User: How can a nanobody grip a site that mixes greasy helix side chains, positive charges and loops with polar backbone? The target is acylphosphatase from Lactobacillus.

Target sequence: METREIHVYGLVQGVGFRWCTQILAKKYFLKGWVKNESDGSVNILIQGKDYVLNKFIQELPAAQSPAARIDKIEQKQLTNVAPLTRFTVKY

Starting nanobody: QLQLVESGGGLVQAGGSMRLSCAASGSVNTFAMGWHRQAPGKQRELVAAIGSGAPVYDDSVKGRFTISRDNTKNTVYLQMNSLKVEDTAVYYCARAVLSGGSALEYWGQGTQVTVSS

The two are predicted to dock like this:
């Protein structure tokens, strides 16, 4: 069980990004959340097996609408994060 | 402007079945569609969705619910089998569409599903 925090920068708010991210996370049975940040970025937390998290991140750009544009993805491995039971949209 | 109209809700006994329908008014460039539900006192949660690939489901409904679409009628369905009391909620259909270089989310008014023991 690994946990990653993923920050996505670009034209990623108001373009269905959280909806498409939620669908992709459900496809891979990942738990976590997705949240818009005040700086216009999107923050994602995902929990699962490392190879599944890699697949999620690899597919994340292609899973989005044509209206979205990802300029940069930053990721960070987290420790001491309690297991989540759902994937949710945070507001 | 897109309007989504849900139908098919109501009262059903536990173990029963029900089919929800969501018709869209107008021609739209849809890239995701699905069903959400909100039980009393709880947050709205995704039940089932279709994006670019195979349908996806929440763990609590997998194997019992089936989402499908009929493109000729611009309609999305949710077949609900083996219903449980905990499935009681207002069910909302939703679509994500492309409009003028932007993505917009549209929601139906919701339809009540009540599962009695």
């Amino acid at each position: 069980m690994e946990t990653r925090e993923i920050h996505v920068y670009g034209l990623v708010q108001g373009v269905g990004f959280r909806w498409c991210t939620q669908i992709l996370a459900k496809k891979y049975f990942l738990k976590g959340w997705v949240k818009n940040e005040s700086d216009g970025s999107v923050n994602i937390l995902i929990q699962g097996k490392d190879y599944v998290l890699n697949k999620f991140i690899q597919e994340l750009p292609a899973a989005q609408s044509p209206a979205a544009r990802i300029d940069k993805i930053e990721q960070k491995q987290l420790t001491n994060v309690a297991p989540l039971t759902r994937f949710t949209v945070k507001y | 402007q897109l309007q989504l109209v849900e139908s098919g809700g109501g009262l059903v006994q536990a173990g029963g079945s029900m089919r929800l329908s969501c018709a869209a008014s107008g021609s739209v460039n849809t890239f995701a569609m699905g069903w959400h539900r909100q039980a009393p006192g709880k947050q709205r949660e995704l039940v089932a969705a279709i994006g670019s690939g195979a349908p996806v489901y929440d763990d609590s409904v997998k194997g019992r619910f089936t989402i499908s679409r009929d493109n000729t009628k611009n309609t999305v369905y949710l077949q609900m089998n083996s219903l449980k009391v905990e499935d009681t909620a207002v069910y909302y259909c939703a679509r994500a569409v492309l409009s003028g270089g932007s993505a917009l989310e549209y929601w139906g008014q919701g339809t009540q599903v009540t599962v009695s023991s």

Advisor: It must bury nonpolar surface while leaving polar groups with partners or water. All structures and outcomes here are computed, with no experimental support. Numbering runs sequentially along each chain, not by an antibody scheme. Each step makes substitutions in the template, the best binder so far.

User: The starting binder has no reliable pose, so its contacts are unknown. Is it weaker or stronger with Val56→Pro, Tyr57→Arg and Asp58→Leu in CDR2, plus Glu105→Asp in CDR3?

Advisor: Weaker, by prediction. The variant has no reliable pose either, so contacts cannot explain why.

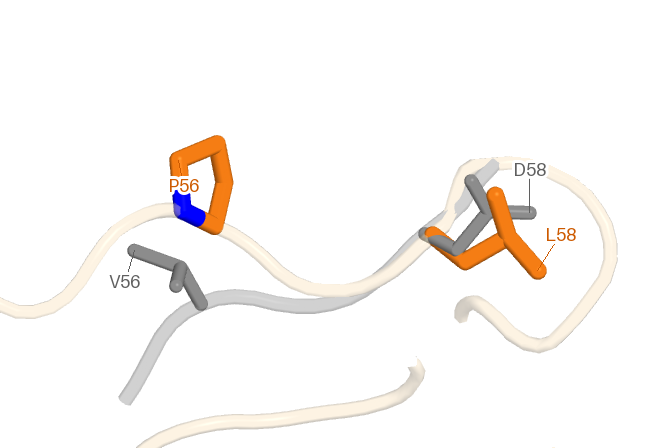
Val56→Pro and Asp58→Leu, old binder overlaid on the new pose, with old side chains gray, new ones orange and no target residue (otherwise blue) near enough to draw. Here and below, any dashes link polar atoms that lie close in one sampled model; some don't hold up in repeat predictions, and the text doesn't count them.

User: Estimate whether Phe31→Leu, in CDR1, improves, impairs or maintains binding.

Advisor: It likely impairs binding. Losing aromatic surface may matter, but the pose remains uncertain.

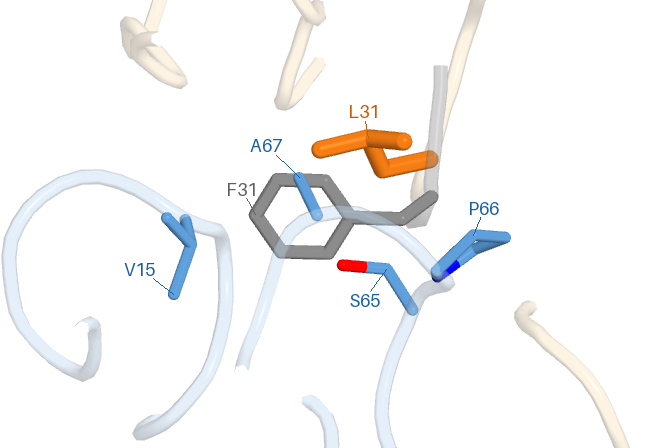
Phe31→Leu near target Val15, Ser65, Pro66 and Ala67, old binder overlaid on the new pose.

User: Which binds more tightly, the template or its CDR1 variant Ala32→Gly?

Advisor: Neither; they look equivalent in the predictions. Removing the methyl group settles no pose, and the template stays.

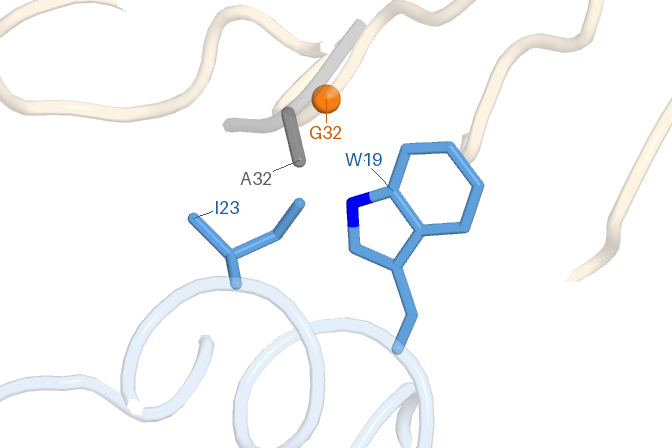
Ala32→Gly with target Trp19 and Ile23.

User: Does Leu98→Trp, in CDR3, outperform the template?

Advisor: No, it is predicted to underperform. Without a dependable pose, the cause is unclear.

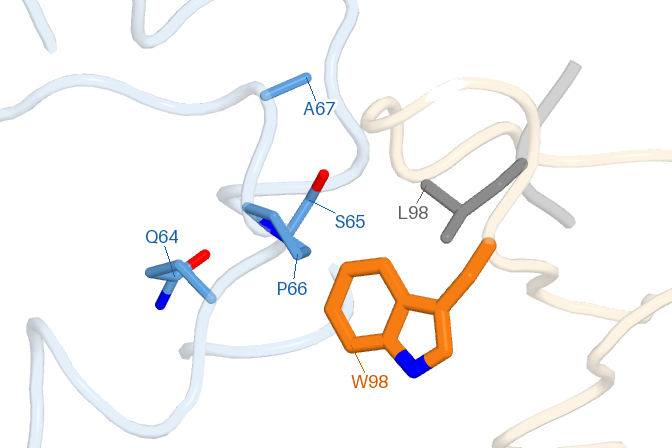
Leu98→Trp with target Gln64, Ser65, Pro66 and Ala67.

User: What do Ala32→Tyr and Met33→Glu, both in CDR1, do to the interaction?

Advisor: They tighten the predicted interaction greatly, and this variant becomes the template. A credible pose appears, with binder Tyr32 against target Trp19 and Ile23, while binder Glu33 makes no lasting contact. The ring plausibly covers this hydrophobic helix surface, though this step cannot separate the two substitutions.

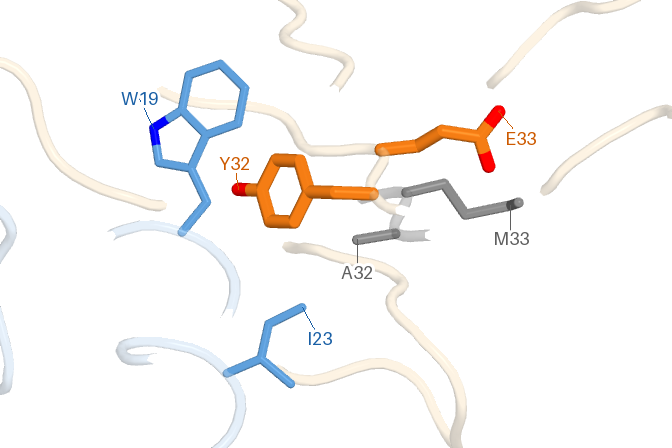
Ala32→Tyr and Met33→Glu with target Trp19 and Ile23.

User: Weaker or stronger with Asn29→Ser, Thr30→Val, Tyr32→Ala and Gly51→Ser? The first two sites, in CDR1, lack steady contacts, and CDR2's Gly51 grazes target Ile23.

Advisor: Much weaker, as modelled. Binder Ala32 keeps target Trp19 but loses Ile23, which binder Ser51 now meets. Despite some gains elsewhere, binder Glu105 loses target Gly14 and Gly16. The missing ring is a plausible cause, but is not isolated.

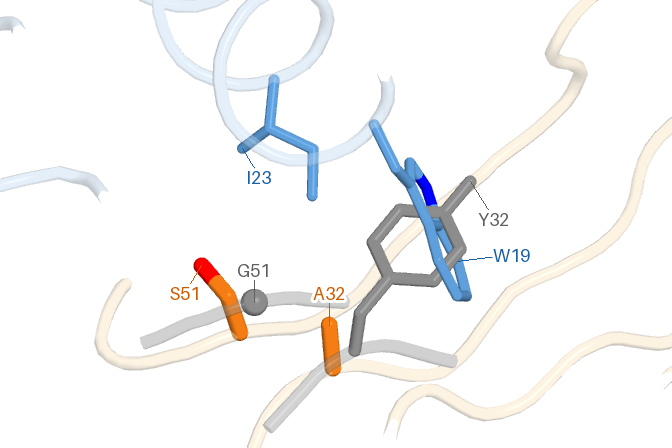
Tyr32→Ala and Gly51→Ser with target Trp19 and Ile23.

User: Binder Ala49, in CDR2, rests against target Ile23. Estimate the effect of Ala49→Trp.

Advisor: It likely impairs binding severely. No reliable pose survives, perhaps because an indole cannot fit where a methyl group sits.

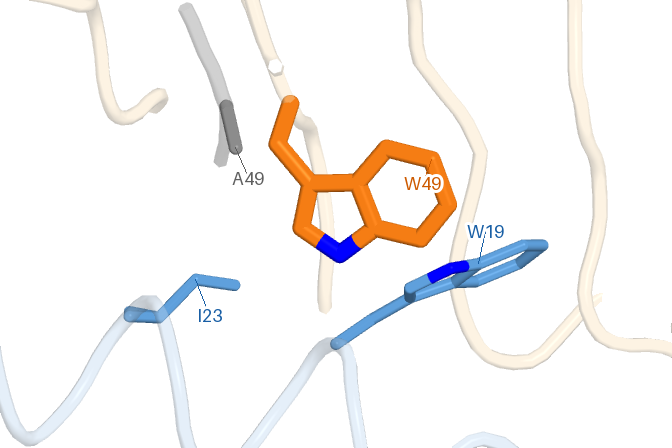
Ala49→Trp with target Trp19 and Ile23.

User: Compare the template with a variant carrying Tyr32→Phe, Ile50→Val, Asp58→Trp and Arg95→Leu. Besides the tyrosine's contacts, binder Ile50 skims target Ile23, Asp58 forms a salt bridge with target Arg86, and Arg95 brushes target Trp19.

Advisor: The template is predicted to bind far more tightly. Binder Phe32 keeps both ring contacts, and Val50 and Leu95 remain marginal. Binder Trp58 trades the salt bridge for packing against target Gln22 and Lys26, while binder Val56 leaves target Ile23. The lost charge pair may contribute, though so might the missing hydroxyl.

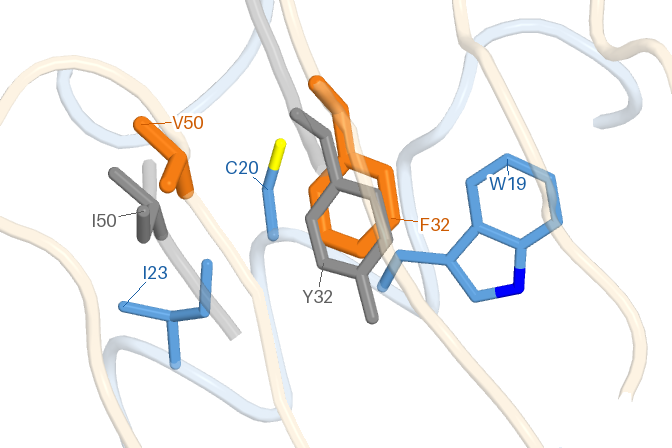
Tyr32→Phe and Ile50→Val with target Trp19, Cys20 and Ile23.

User: Binder Ser102, in CDR3, just reaches target Ala67. Does Ser102→Glu beat the template?

Advisor: No, predicted binding is on par, so the template stays. The glutamate also only grazes target Ala67, probably leaving its charge in water.

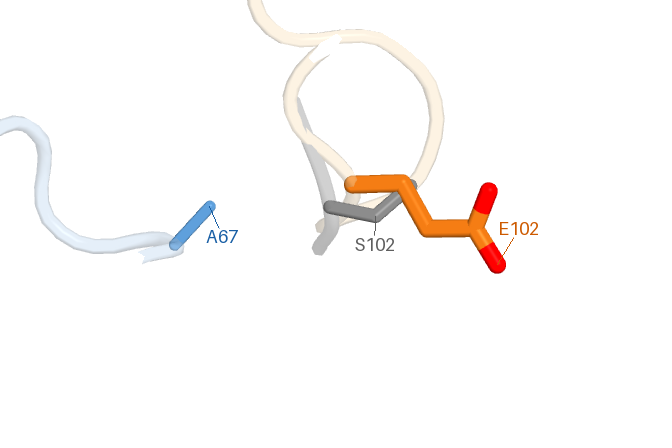
Ser102→Glu with target Ala67.

User: What do Tyr32→Arg and Tyr106→Trp do? Binder Tyr32 covers target Trp19 and Ile23, while CDR3's Tyr106 lightly touches that tryptophan.

Advisor: They loosen the computed interaction greatly, leaving no trustworthy pose. Charged arginine probably suits the greasy patch poorly, although the bulkier ring at 106 could also interfere.

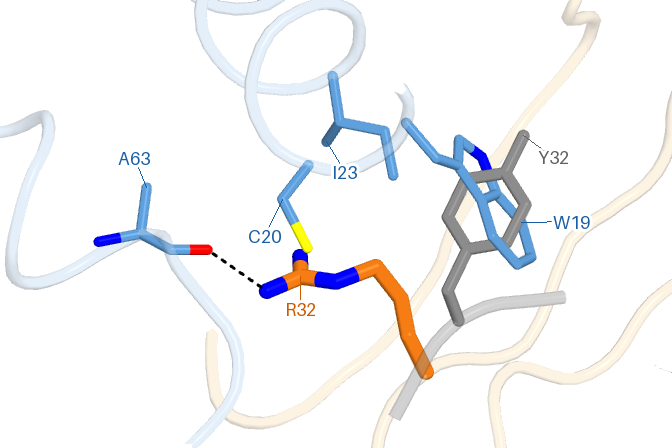
Tyr32→Arg with target Trp19, Cys20, Ile23 and Ala63.

User: Weaker or stronger with Tyr32→Asn at that same patch, plus Tyr57→Arg? Binder Tyr57 hydrogen-bonds through its backbone to target Lys26.

Advisor: Much weaker in the prediction, and the pose becomes uncertain. Small, polar asparagine seems a poor replacement for a ring, but either substitution could be responsible.

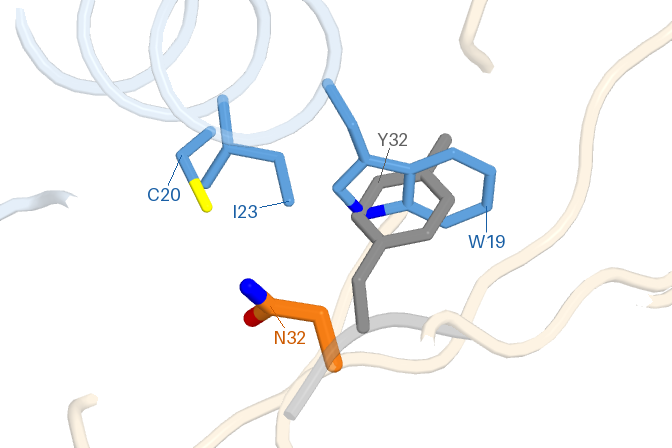
Tyr32→Asn with target Trp19, Cys20 and Ile23.

User: Estimate the effect of Tyr32→Gly with Leu104→Ala. The tyrosine lies on target Trp19 and Ile23, and the CDR3 leucine skims target Gly14.

Advisor: They likely impair binding. Binder Gly32 hardly reaches target Trp19, and Ala104 has no stable partner. CDR2 gains contacts with target Lys26, Lys27 and Phe29, but packing against target Gly14 and Gly16 disappears, apparently a poor exchange.

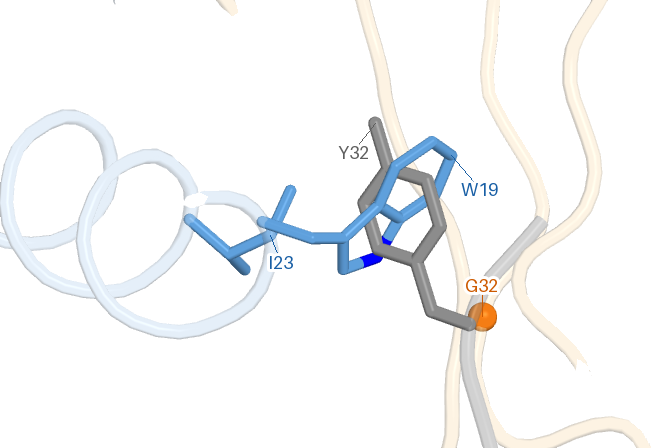
Tyr32→Gly with target Trp19 and Ile23.

User: Binder Asp58 pairs with target Arg86, and CDR3's Ala94 sits against target Trp19. Which binds more tightly, the template or Asp58→Tyr with Ala94→Met?

Advisor: The template, by a wide predicted margin. The variant has no dependable pose; a lost salt bridge and crowding at target Trp19 are both possible causes.

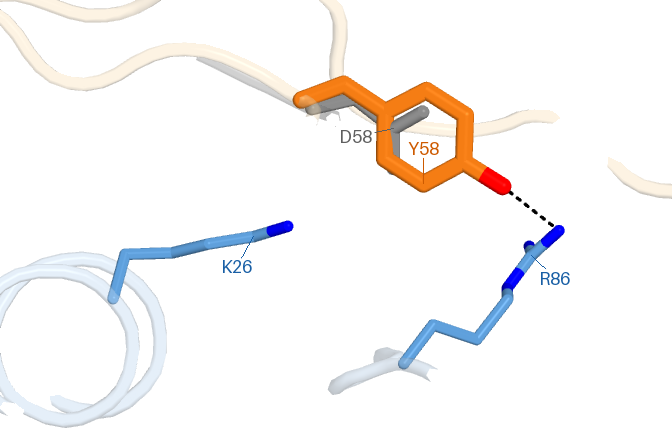
Asp58→Tyr with target Lys26 and Arg86.

User: Does Tyr32→Gly alone, at the contact with target Trp19 and Ile23, outperform the template?

Advisor: No, it is predicted to fall far short. The pose shifts, with the same contact exchanges as when Leu104→Ala accompanies it. This isolates binder Tyr32 as important, presumably for covering the helix. The contacts do not explain why the double substitution suffers less.

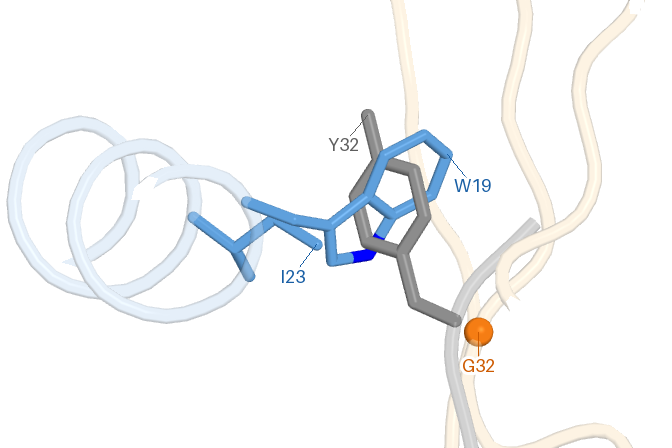
Tyr32→Gly with target Trp19 and Ile23.

User: What does Ala94→Gly do, where the binder's alanine meets target Trp19?

Advisor: It loosens the modelled interaction sharply, and the pose is no longer reliable. The methyl group may fill a small space against the indole, or glycine may make the backbone too flexible.

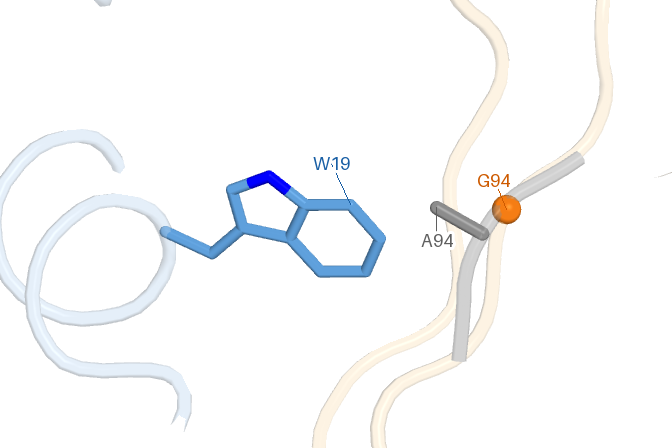
Ala94→Gly with target Trp19.

User: Binder Gly51 only grazes target Ile23. Weaker or stronger with Gly51→Lys?

Advisor: Stronger, by prediction, and this becomes the template. Binder Lys51 lies against target Cys20 and Ile23 and hydrogen-bonds to the backbone of target Ala63, although binder Ala49 loses its packing. Lysine's hydrocarbon stem probably covers nonpolar surface while its amine reaches a carbonyl.

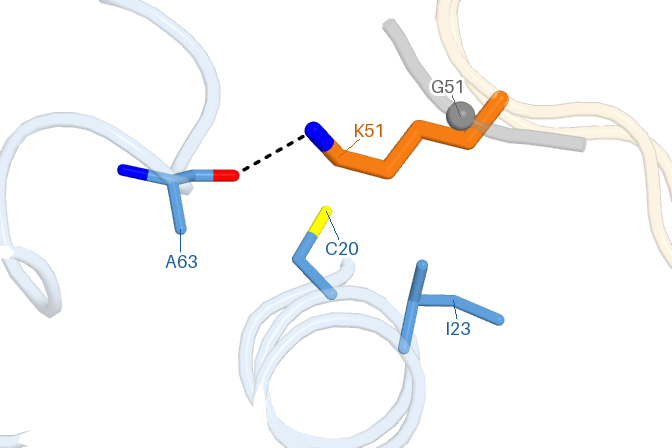
Gly51→Lys with target Cys20, Ile23 and Ala63.

User: Estimate the effect of Tyr57→Trp, Arg95→Phe, Ser102→Val and Ala103→Asn. The first three currently brush target Lys26, Trp19 and Ala67 respectively, and CDR3's Ala103 rests on target Val15.

Advisor: They likely improve binding, and all four enter the template. Each new residue touches only lightly: Trp57 at target Lys26, Phe95 at target Trp19, and Val102 and Asn103 at target Gly14. Binder Phe31 exchanges target Gly16 for Gln64 and Pro66, and binder Asp58 adds a salt bridge to target Lys26. The benefit may be indirect, and no single substitution can claim it.

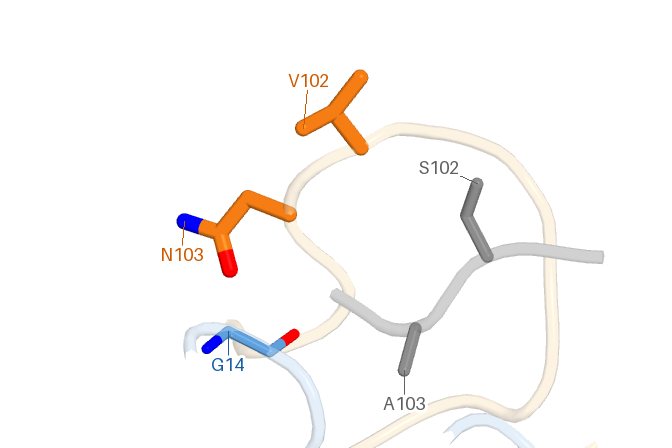
Ala103→Asn and Ser102→Val near target Gly14, old binder overlaid on the new pose.

User: Compare this template with a variant carrying Tyr32→Thr, Lys51→Gln, Leu98→Ile and Asn103→Tyr. Binder Tyr32 and Lys51 share target Ile23 among their contacts, Leu98 meets target Pro66, and Asn103 skims target Gly14.

Advisor: The template is expected to bind far more tightly. In a shifted pose, binder Thr32 keeps only target Trp19, and Gln51 only target Ile23. Binder Ile98 retains target Pro66 and Tyr103 meets target Val15 and Gly16, but Leu104 loses its backbone hydrogen bond to target Gly14. Shorter side chains at 32 and 51 may cover the helix less well.

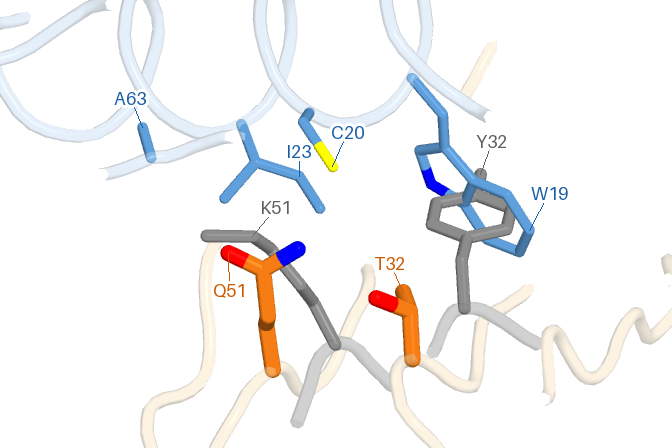
Lys51→Gln and Tyr32→Thr with target Trp19, Cys20, Ile23 and Ala63.

User: Do Phe31→Asn, Asp58→Glu, Ala94→Leu and Tyr106→Glu together outperform the template? Binder Phe31 contacts target Cys20 and Gln64 through Pro66, Asp58 bridges target Lys26 and Arg86, and the other two adjoin target Trp19.

Advisor: No, predicted binding is far weaker, with no reliable pose. Lost aromatic packing or crowding at binder position 94 could explain it, but the effects cannot be separated.

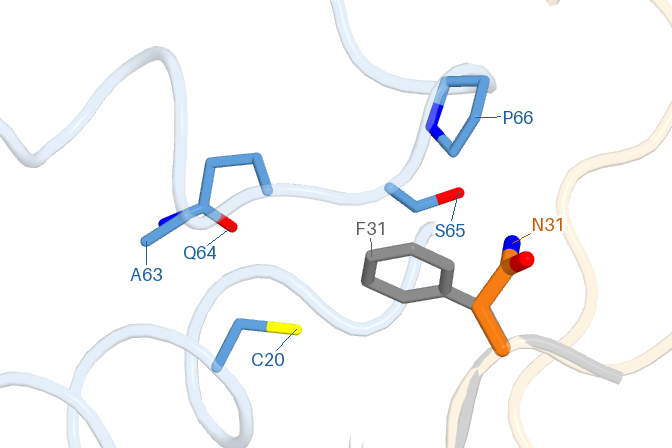
Phe31→Asn near target Cys20 and Ala63 through Pro66, variant overlaid on the earlier design's pose.

User: Which design is best overall?

Advisor: The current template, predicted to bind far better than the start and with a confidently modelled interface. It carries Ala32→Tyr, Met33→Glu, Gly51→Lys, Tyr57→Trp, Arg95→Phe, Ser102→Val and Ala103→Asn.

Final sequence: QLQLVESGGGLVQAGGSMRLSCAASGSVNTFYEGWHRQAPGKQRELVAAIKSGAPVWDDSVKGRFTISRDNTKNTVYLQMNSLKVEDTAVYYCAFAVLSGGVNLEYWGQGTQVTVSS

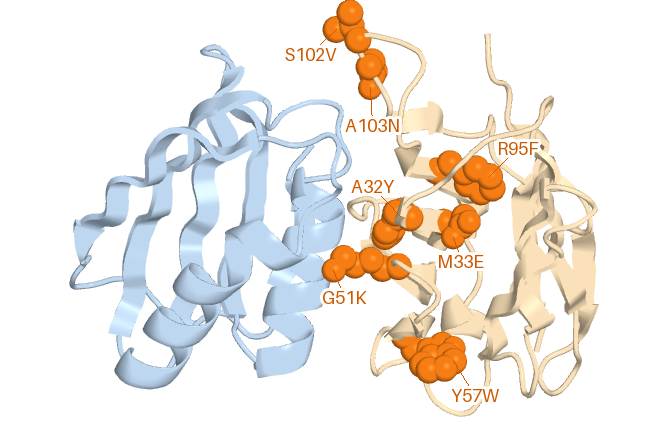
The final complex, target pale blue and binder pale orange, with side chains that differ from the start as orange spheres.

User: What does this target want from a binder?

Advisor: The predictions favor close coverage of target Trp19, Cys20 and Ile23. On the binder, that means tyrosine at 32, a long side chain with a hydrogen-bond donor at 51, as lysine provides, and compact alanine at 94. Single substitutions support each choice.

Around that core, they favor aromatic Phe31 and aliphatic Leu98 on the binder against the target's Pro66 loop and, less certainly, acidic Asp58 facing target Lys26 and Arg86. In the final model, binder Glu105 hydrogen-bonds to the target backbone from Gly14 to Gly16 and pairs with target Arg18. The framework also takes part, with binder Glu45 pairing with target Arg86 and binder Trp107 against target Trp19 and Tyr91.

The predictions disfavor removing the ring at binder position 31 or 32, glycine at 94, and tryptophan at 49 or 98. Larger residues at 94 and replacements for Asp58 also look risky, though they appear only alongside other substitutions.